Engineer: What is the target?

Analyst: An acyl-CoA thioesterase from Actinomycetes, possibly a single domain. The site spans strands and neighbouring loops, mixing exposed tryptophans with charged side chains.

Engineer: The target sequence is: MAFEAQIPMRWGDMDTYGHINNAVFVTYLEQARVAAFASRPTDQTGNRMLSSGIVVVEHTIRYRRQVPFSSTPLRAVLWIGEVKSASYTTHYELWNDSAQPPELAATASTILAPINFETGRPRRLTPEEREYLLSFTAPEGSD

The starting nanobody, numbered sequentially along its chain, is: EVQLVESGGGVVQPGGSLRLSCVASRIDFDEEYFAWYRQTPGNQRDWLATISAFNTRDYADSVKGRFTVSRDNAKNTVYLQMNSLRPEDTALYYCRDQLEDYWGQGTLVTVSS

Modelled complex:
Amino acid sequence: MAFEAQIPMRWGDMDTYGHINNAVFVTYLEQARVAAFASRPTDQTGNRMLSSGIVVVEHTIRYRRQVPFSSTPLRAVLWIGEVKSASYTTHYELWNDSAQPPELAATASTILAPINFETGRPRRLTPEEREYLLSFTAPEGSD
Amino acid sequence: EVQLVESGGGVVQPGGSLRLSCVASRIDFDEEYFAWYRQTPGNQRDWLATISAFNTRDYADSVKGRFTVSRDNAKNTVYLQMNSLRPEDTALYYCRDQLEDYWGQGTLVTVSS
């Protein structure tokens, strides 16, 4: 099931043109991931899954509509796409709910890779981590 | 040139159901998001529902729970399933490519006893 989060805009997020700065969208993606994975389970040793080092490999962001500042948060819709042995992809839609009707502000994807904290080298996802990530399925009704 | 063609309108009794279709051509359908609107004479078009390329759906309060928007990318088609129809749902129904701002010609729905 896709995850939804409300991402507050800050007045300081605006550029001089009165719209949310395009670079700030990267921070909104991070906030969405933090919200989605806040409930990640612990393993048998009491450590939270995906906590020992996750690096961002790549962001791709497509801007669809400029977003003026609003006290209405952006609505992030987040799901997991491909889960490989040593990486996974997070997908997002960012919606401007202050518009009537709501407008799609951006779509995005992030490639993430777990690392071994001690060595800094890539590591494989565990079966439990894979199962958890796969629980974040795309919105219902596609193809 | 983009074409959006609505169909499935007709006359139905209150409490009945209809399914509207919107077939899109000459568009990158998989990348676009679509909306349904309706219009009564002398009024602005009212937004009803939106569906994103990834099936995120939004509804106006007036139709939430009664109408369902869906899409079939293999057929380049957007659907509006309308249940529990009321006389006030009588209108000309349009689909819209909301990103590129293209509209269909509309299909008429009449709900009368």
């Amino acid at each position: 099931m896709a995850f939804e989060a409300q991402i507050p805009m800050r007045w300081g997020d605006m550029d001089t043109y009165g719209h949310i700065n395009n670079a700030v969208f990267v921070t909104y993606l991070e906030q969405a991931r933090v919200a989605a994975f806040a409930s990640r389970p612990t393993d048998q040793t009491g450590n939270r899954m995906l906590s020992s080092g996750i690096v961002v490999v790549e962001h791709t962001i497509r801007y669809r509509r400029q977003v003026p500042f609003s006290s209405t948060p952006l609505r992030a819709v987040l799901w997991i796409g491909e889960v490989k042995s040593a990486s996974y992809t997070t997908h997002y839609e960012l919606w401007n709910d202050s518009a009537q009707p709501p407008e799609l502000a951006a779509t995005a994807s992030t490639i993430l890779a777990p690392i071994n904290f001690e060595t800094g080298r890539p590591r494989r996802l565990t079966p439990e981590e894979r199962e958890y990530l796969l629980s974040f399925t795309a919105p219902e009704g596609s193809d | 040139e983009v074409q959006l063609v609505e169909s499935g309108g007709g006359v139905v009794q209150p409490g009945g159901s209809l399914r509207l279709s919107c077939v899109a051509s000459r568009i990158d359908f998989d990348e676009e998001y679509f909306a349904w609107y309706r219009q009564t004479p002398g009024n602005q078009r009212d937004w009803l529902a939106t569906i994103s390329a990834f099936n995120t759906r939004d509804y106006a309060d007036s139709v939430k729970g009664r109408f369902t928007v869906s899409r079939d990318n293999a057929k380049n088609t957007v659907y509006l399933q309308m249940n529990s129809l009321r006389p006030e749902d009588t209108a000309l129904y349009y689909c819209r490519d909301q990103l590129e701002d293209y509209w269909g010609q509309g299909t008429l729905v009449t709900v009368s006893s």

Analyst: Every structure and outcome here comes from computer prediction, with no laboratory measurement behind it.

Engineer: The first step is A53R in CDR2, where alanine has no stable contact with the target.

Analyst: It ranks far lower, and the complex has no reliable model. A long, positive side chain may fit poorly near target R62 and R64.

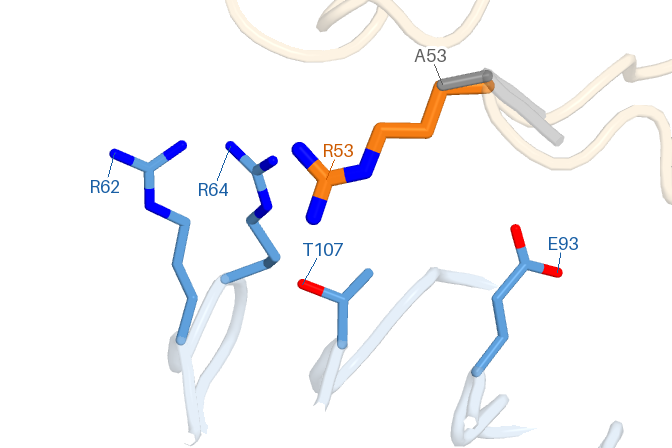
A53R overlaid on the earlier pose near target R62, R64 and E93, with old side chains gray, new ones orange and target residues blue. Throughout, dashed lines are the polar contacts of just the one model drawn; a bond that most other predictions lack is treated as absent in the text.

Engineer: What about D58N+L99W? In CDR2, D58 forms a salt bridge with target R75. In CDR3, L99 rests against target R64, and its backbone hydrogen-bonds to target R65.

Analyst: The pair is predicted to weaken binding, and the pose becomes uncertain. Lost charge or added bulk could be responsible.

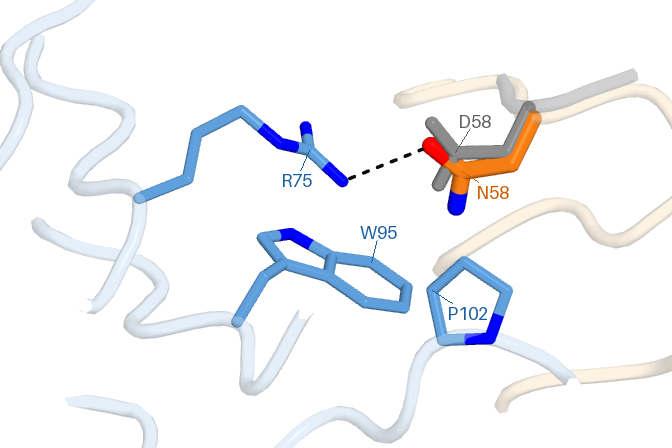
D58N with target R75, W95 and P102.

Engineer: E31T changes a CDR1 glutamate that forms salt bridges with target R62 and R64.

Analyst: It is predicted to be harmless, ranking about level. Threonine only grazes target R64, so those bridges seem dispensable. The starting nanobody remains the working design.

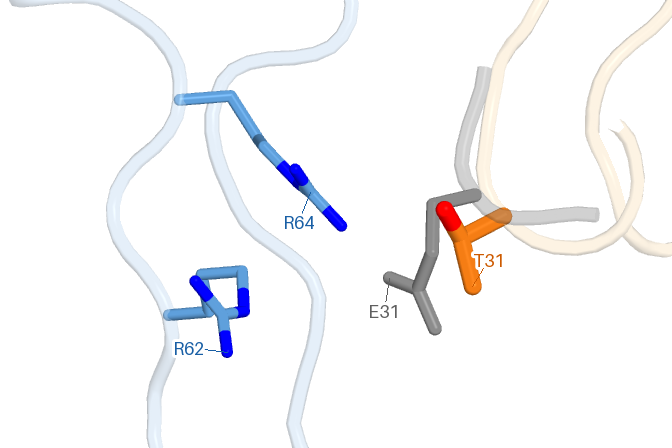
E31T with target R62 and R64.

Engineer: And D58Y, replacing the partner of target R75?

Analyst: That ranks far lower, with no dependable pose. Tyrosine removes the negative charge and adds a large ring, and either could disrupt this spot.

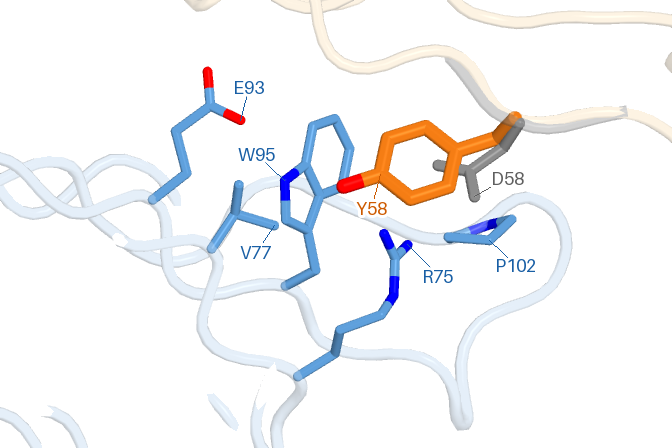
D58Y overlaid on the earlier pose near target R75, W95 and P102.

Engineer: S52V alters a CDR2 serine that hydrogen-bonds to target E93 and lies against target W95.

Analyst: It is predicted to be very harmful, and the nanobody has no clear placement. Valine lacks a hydroxyl for the glutamate, and its branching may crowd the tryptophan.

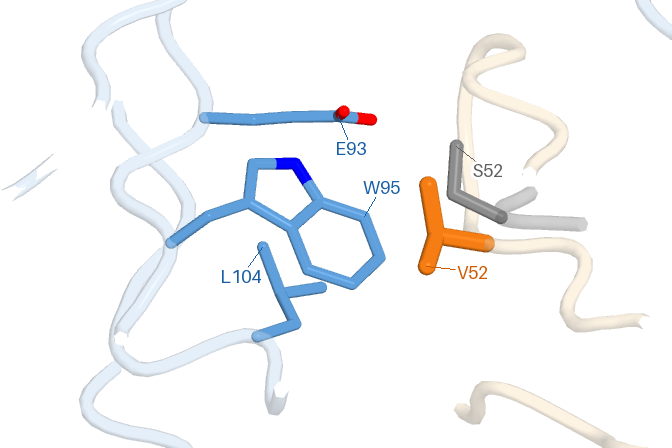
S52V with target E93, W95 and L104.

Engineer: How does E32S fare? That CDR1 glutamate makes no lasting contact with the target.

Analyst: It ranks higher and enters the working design. Serine makes no lasting contact either, so the contacts leave the gain unexplained.

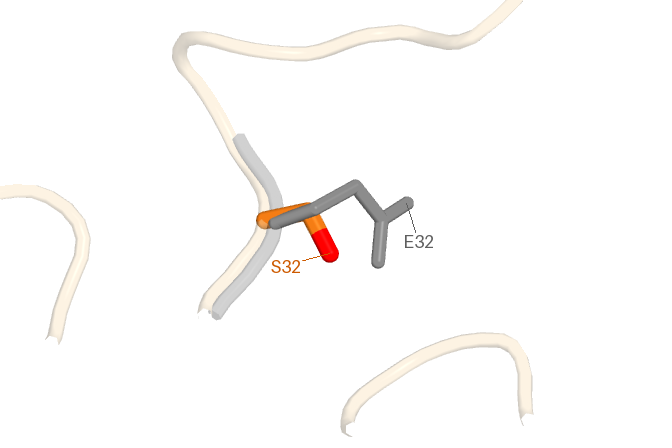
E32S, with no target residue near enough to draw.

Engineer: Next is T56R+L99A. In CDR2, T56 hydrogen-bonds to target E93 and touches target W95, while L99 meets target R64 and R65.

Analyst: Together they are predicted to weaken binding greatly, leaving no trustworthy pose. Arginine may be too long for the threonine's place, and alanine offers less packing surface, but their effects can't be separated.

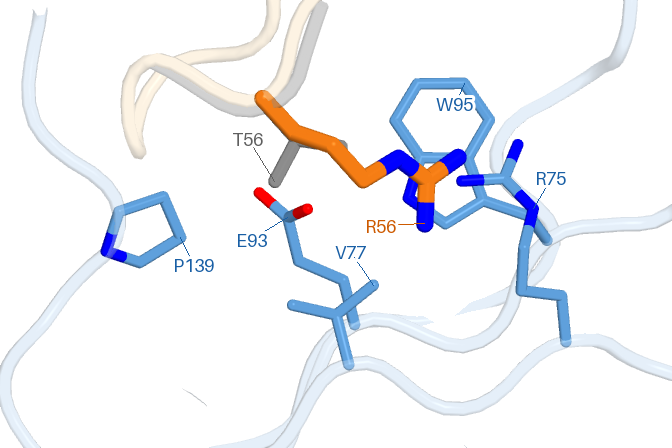
T56R overlaid on the earlier pose near target R75, E93 and W95.

Engineer: T56S+D58Y changes that same threonine and the aspartate paired with target R75.

Analyst: It ranks far lower, again without a reliable complex. D58Y was very harmful alone, so this says little about serine, which keeps a hydroxyl.

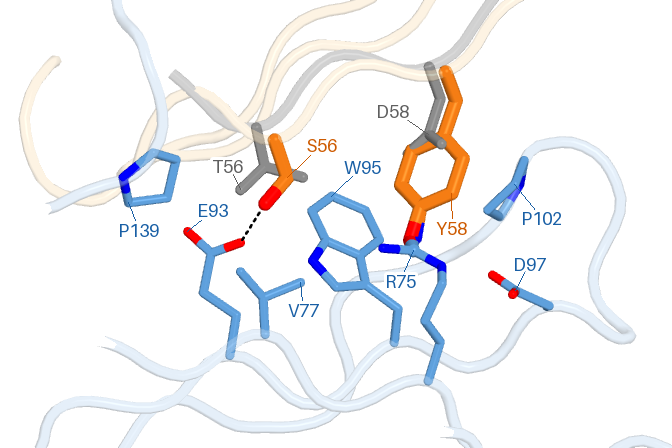
T56S+D58Y with target R75, E93 and W95.

Engineer: What of F54R+L99W? In CDR2, F54 lies against target W79 and E93, and L99 against target R64.

Analyst: The pair is predicted to be very harmful, and the pose is unresolved. Losing aromatic packing against the tryptophan is a plausible cause, though L99W may contribute.

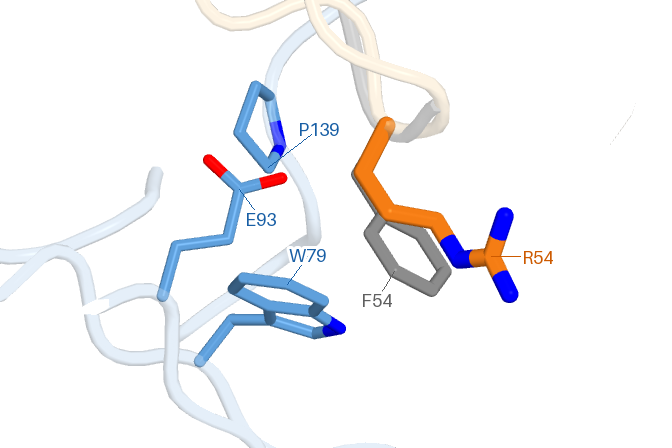
F54R with target W79, E93 and P139.

Engineer: N55V replaces a CDR2 asparagine that only brushes target P139, E140 and G141.

Analyst: It is predicted to strengthen binding, and the working design takes it on. Valine nestles against target A2, V77 and W79, and its backbone hydrogen-bonds to target E93. That greasy patch probably suits it better than a polar amide.

Binder T56 also gains a hydrogen bond to target W95. Binder R57 trades target E140 and G141 for a salt bridge with target D143, whose backbone now bonds to that of binder R71.

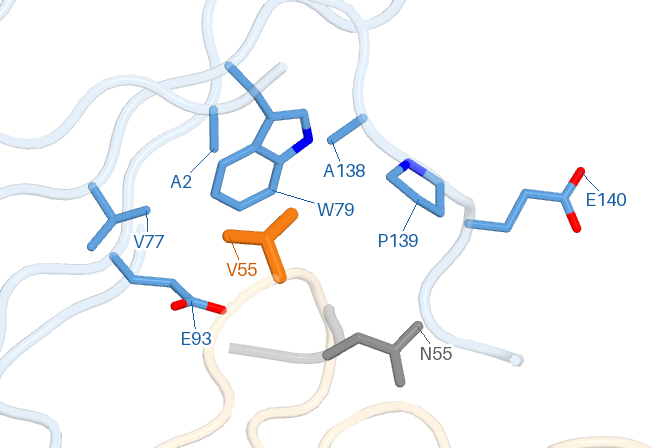
N55V with target A2, V77, W79 and E93.

Engineer: Consider Y33F in CDR1. The tyrosine sits against target W95 and L104 and hydrogen-bonds to the L104 backbone.

Analyst: It ranks far lower. Phenylalanine keeps the packing but loses that bond, and binder Q98 loses its bond to the backbone of target P102. The hydroxyl probably holds this part of the interface in register.

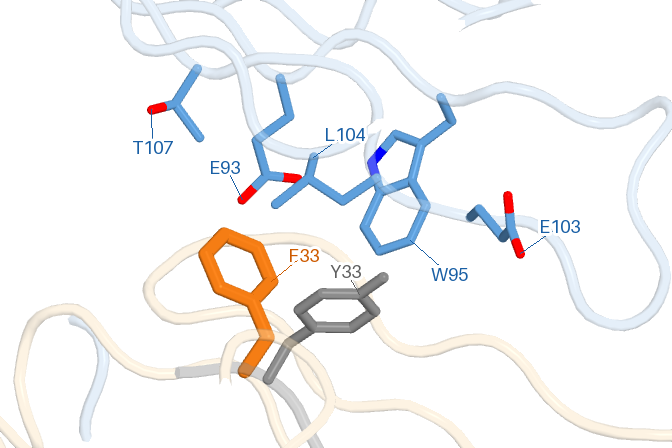
Y33F with target W95, E103 and L104.

Engineer: And E31P+R57T? At this point E31 has a salt bridge with target R64, and R57, in CDR2, has one with target D143.

Analyst: Predicted binding weakens sharply, with no credible pose. Since E31T was tolerated, proline's constraint on the backbone or the loss of R57 seems likelier than the missing glutamate charge.

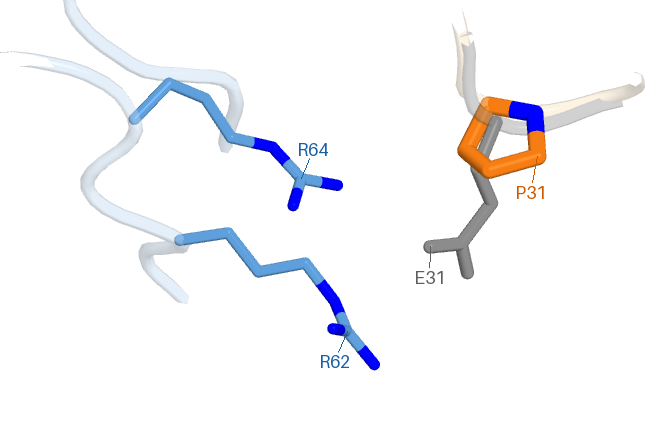
E31P overlaid on the earlier pose near target R62 and R64.

Engineer: Now A53P+L99Q. A53 just skims target G141, and L99 leans on target R64.

Analyst: This ranks higher, and both edits join the working design. Proline contacts target L104. Glutamine keeps the packing on target R64 and hydrogen-bonds to its side chain and backbone, while its own backbone bonds to target R65. Binder E31 regains target R62 and adds a backbone bond to target R64. Binder W47, R71 and N73 lose contacts with target P102, D143 and S142, respectively.

Proline may stiffen CDR2, and an amide suits an arginine neighbour, but neither edit can take the credit alone.

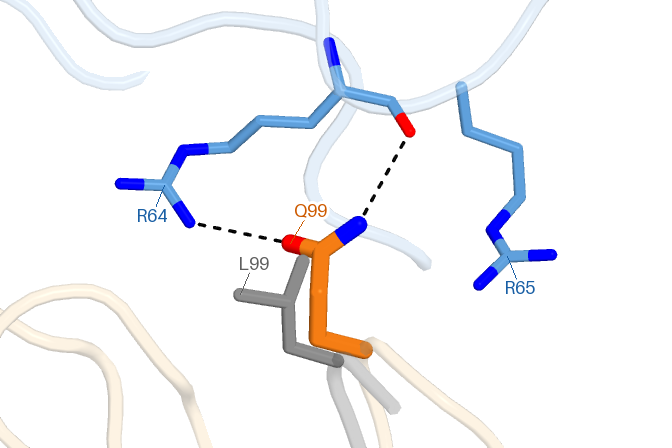
L99Q with target R64 and R65.

Engineer: E31Q removes the charge from a residue now salt-bridged to target R62 and R64.

Analyst: The ranking barely moves, so the working design keeps glutamate. Glutamine still lies against target R62 and hydrogen-bonds to target R64, although binder Q98 loses its backbone bond to target R65. As with threonine, charge appears optional here.

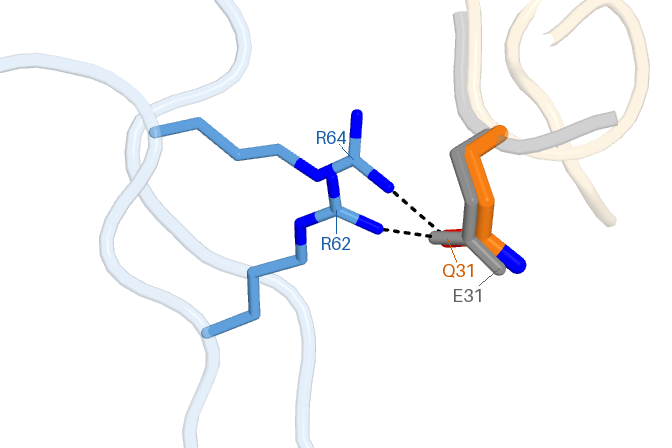
E31Q with target R62 and R64.

Engineer: What about P53T+Q99Y? P53 touches target L104, and Q99 hydrogen-bonds to target R64 and R65.

Analyst: The pair ranks lower. Threonine makes only glancing contacts. Tyrosine keeps the packing on target R64 and the backbone bond to target R65, but loses the hydrogen bonds to R64. Binder E31 also stops packing against target R62. Either edit could explain the drop.

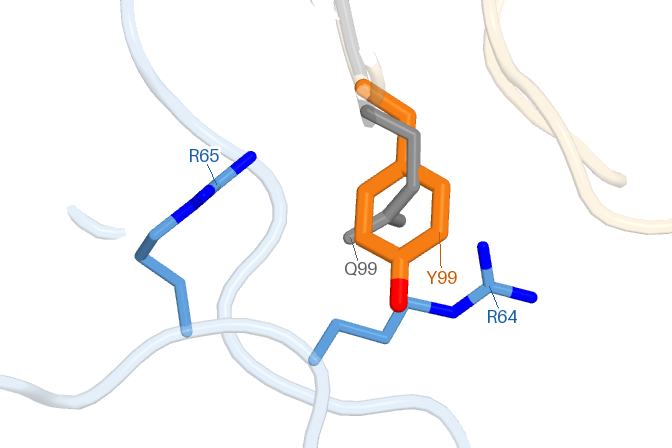
Q99Y with target R64 and R65.

Engineer: Which design is best overall?

Analyst: The one carrying E32S+A53P+N55V+L99Q, which ranks far higher than the start and has a confidently predicted interface.

Its sequence is: EVQLVESGGGVVQPGGSLRLSCVASRIDFDESYFAWYRQTPGNQRDWLATISPFVTRDYADSVKGRFTVSRDNAKNTVYLQMNSLRPEDTALYYCRDQQEDYWGQGTLVTVSS

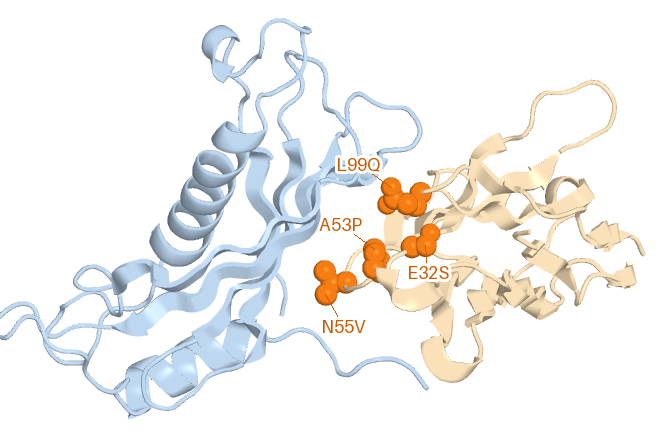
The whole final complex, with the target pale blue, the binder pale orange and side chains that differ from the start as orange spheres.

Engineer: So what does this target want from a binder?

Analyst: The predictions favor a snug CDR2 around target E93 and W95, with small hydroxyl side chains at binder positions 52 and 56. Beside target W79, they favor valine at 55 and retaining phenylalanine at 54. Tyrosine at 33 supplies both packing and a bond to the target L104 backbone, and aspartate at 58 pairs with target R75. Serine is preferred to glutamate at 32, and proline at 53 works together with glutamine at 99, which engages target R64 and R65. Position 31 tolerates neutral polar residues.

The predictions argue against arginine at 53, tyrosine at 58, and losing the hydroxyl at 33 or 52. Arginine at 54 or 56, proline at 31 and large aromatics at 99 also look risky, though they appear only in paired edits.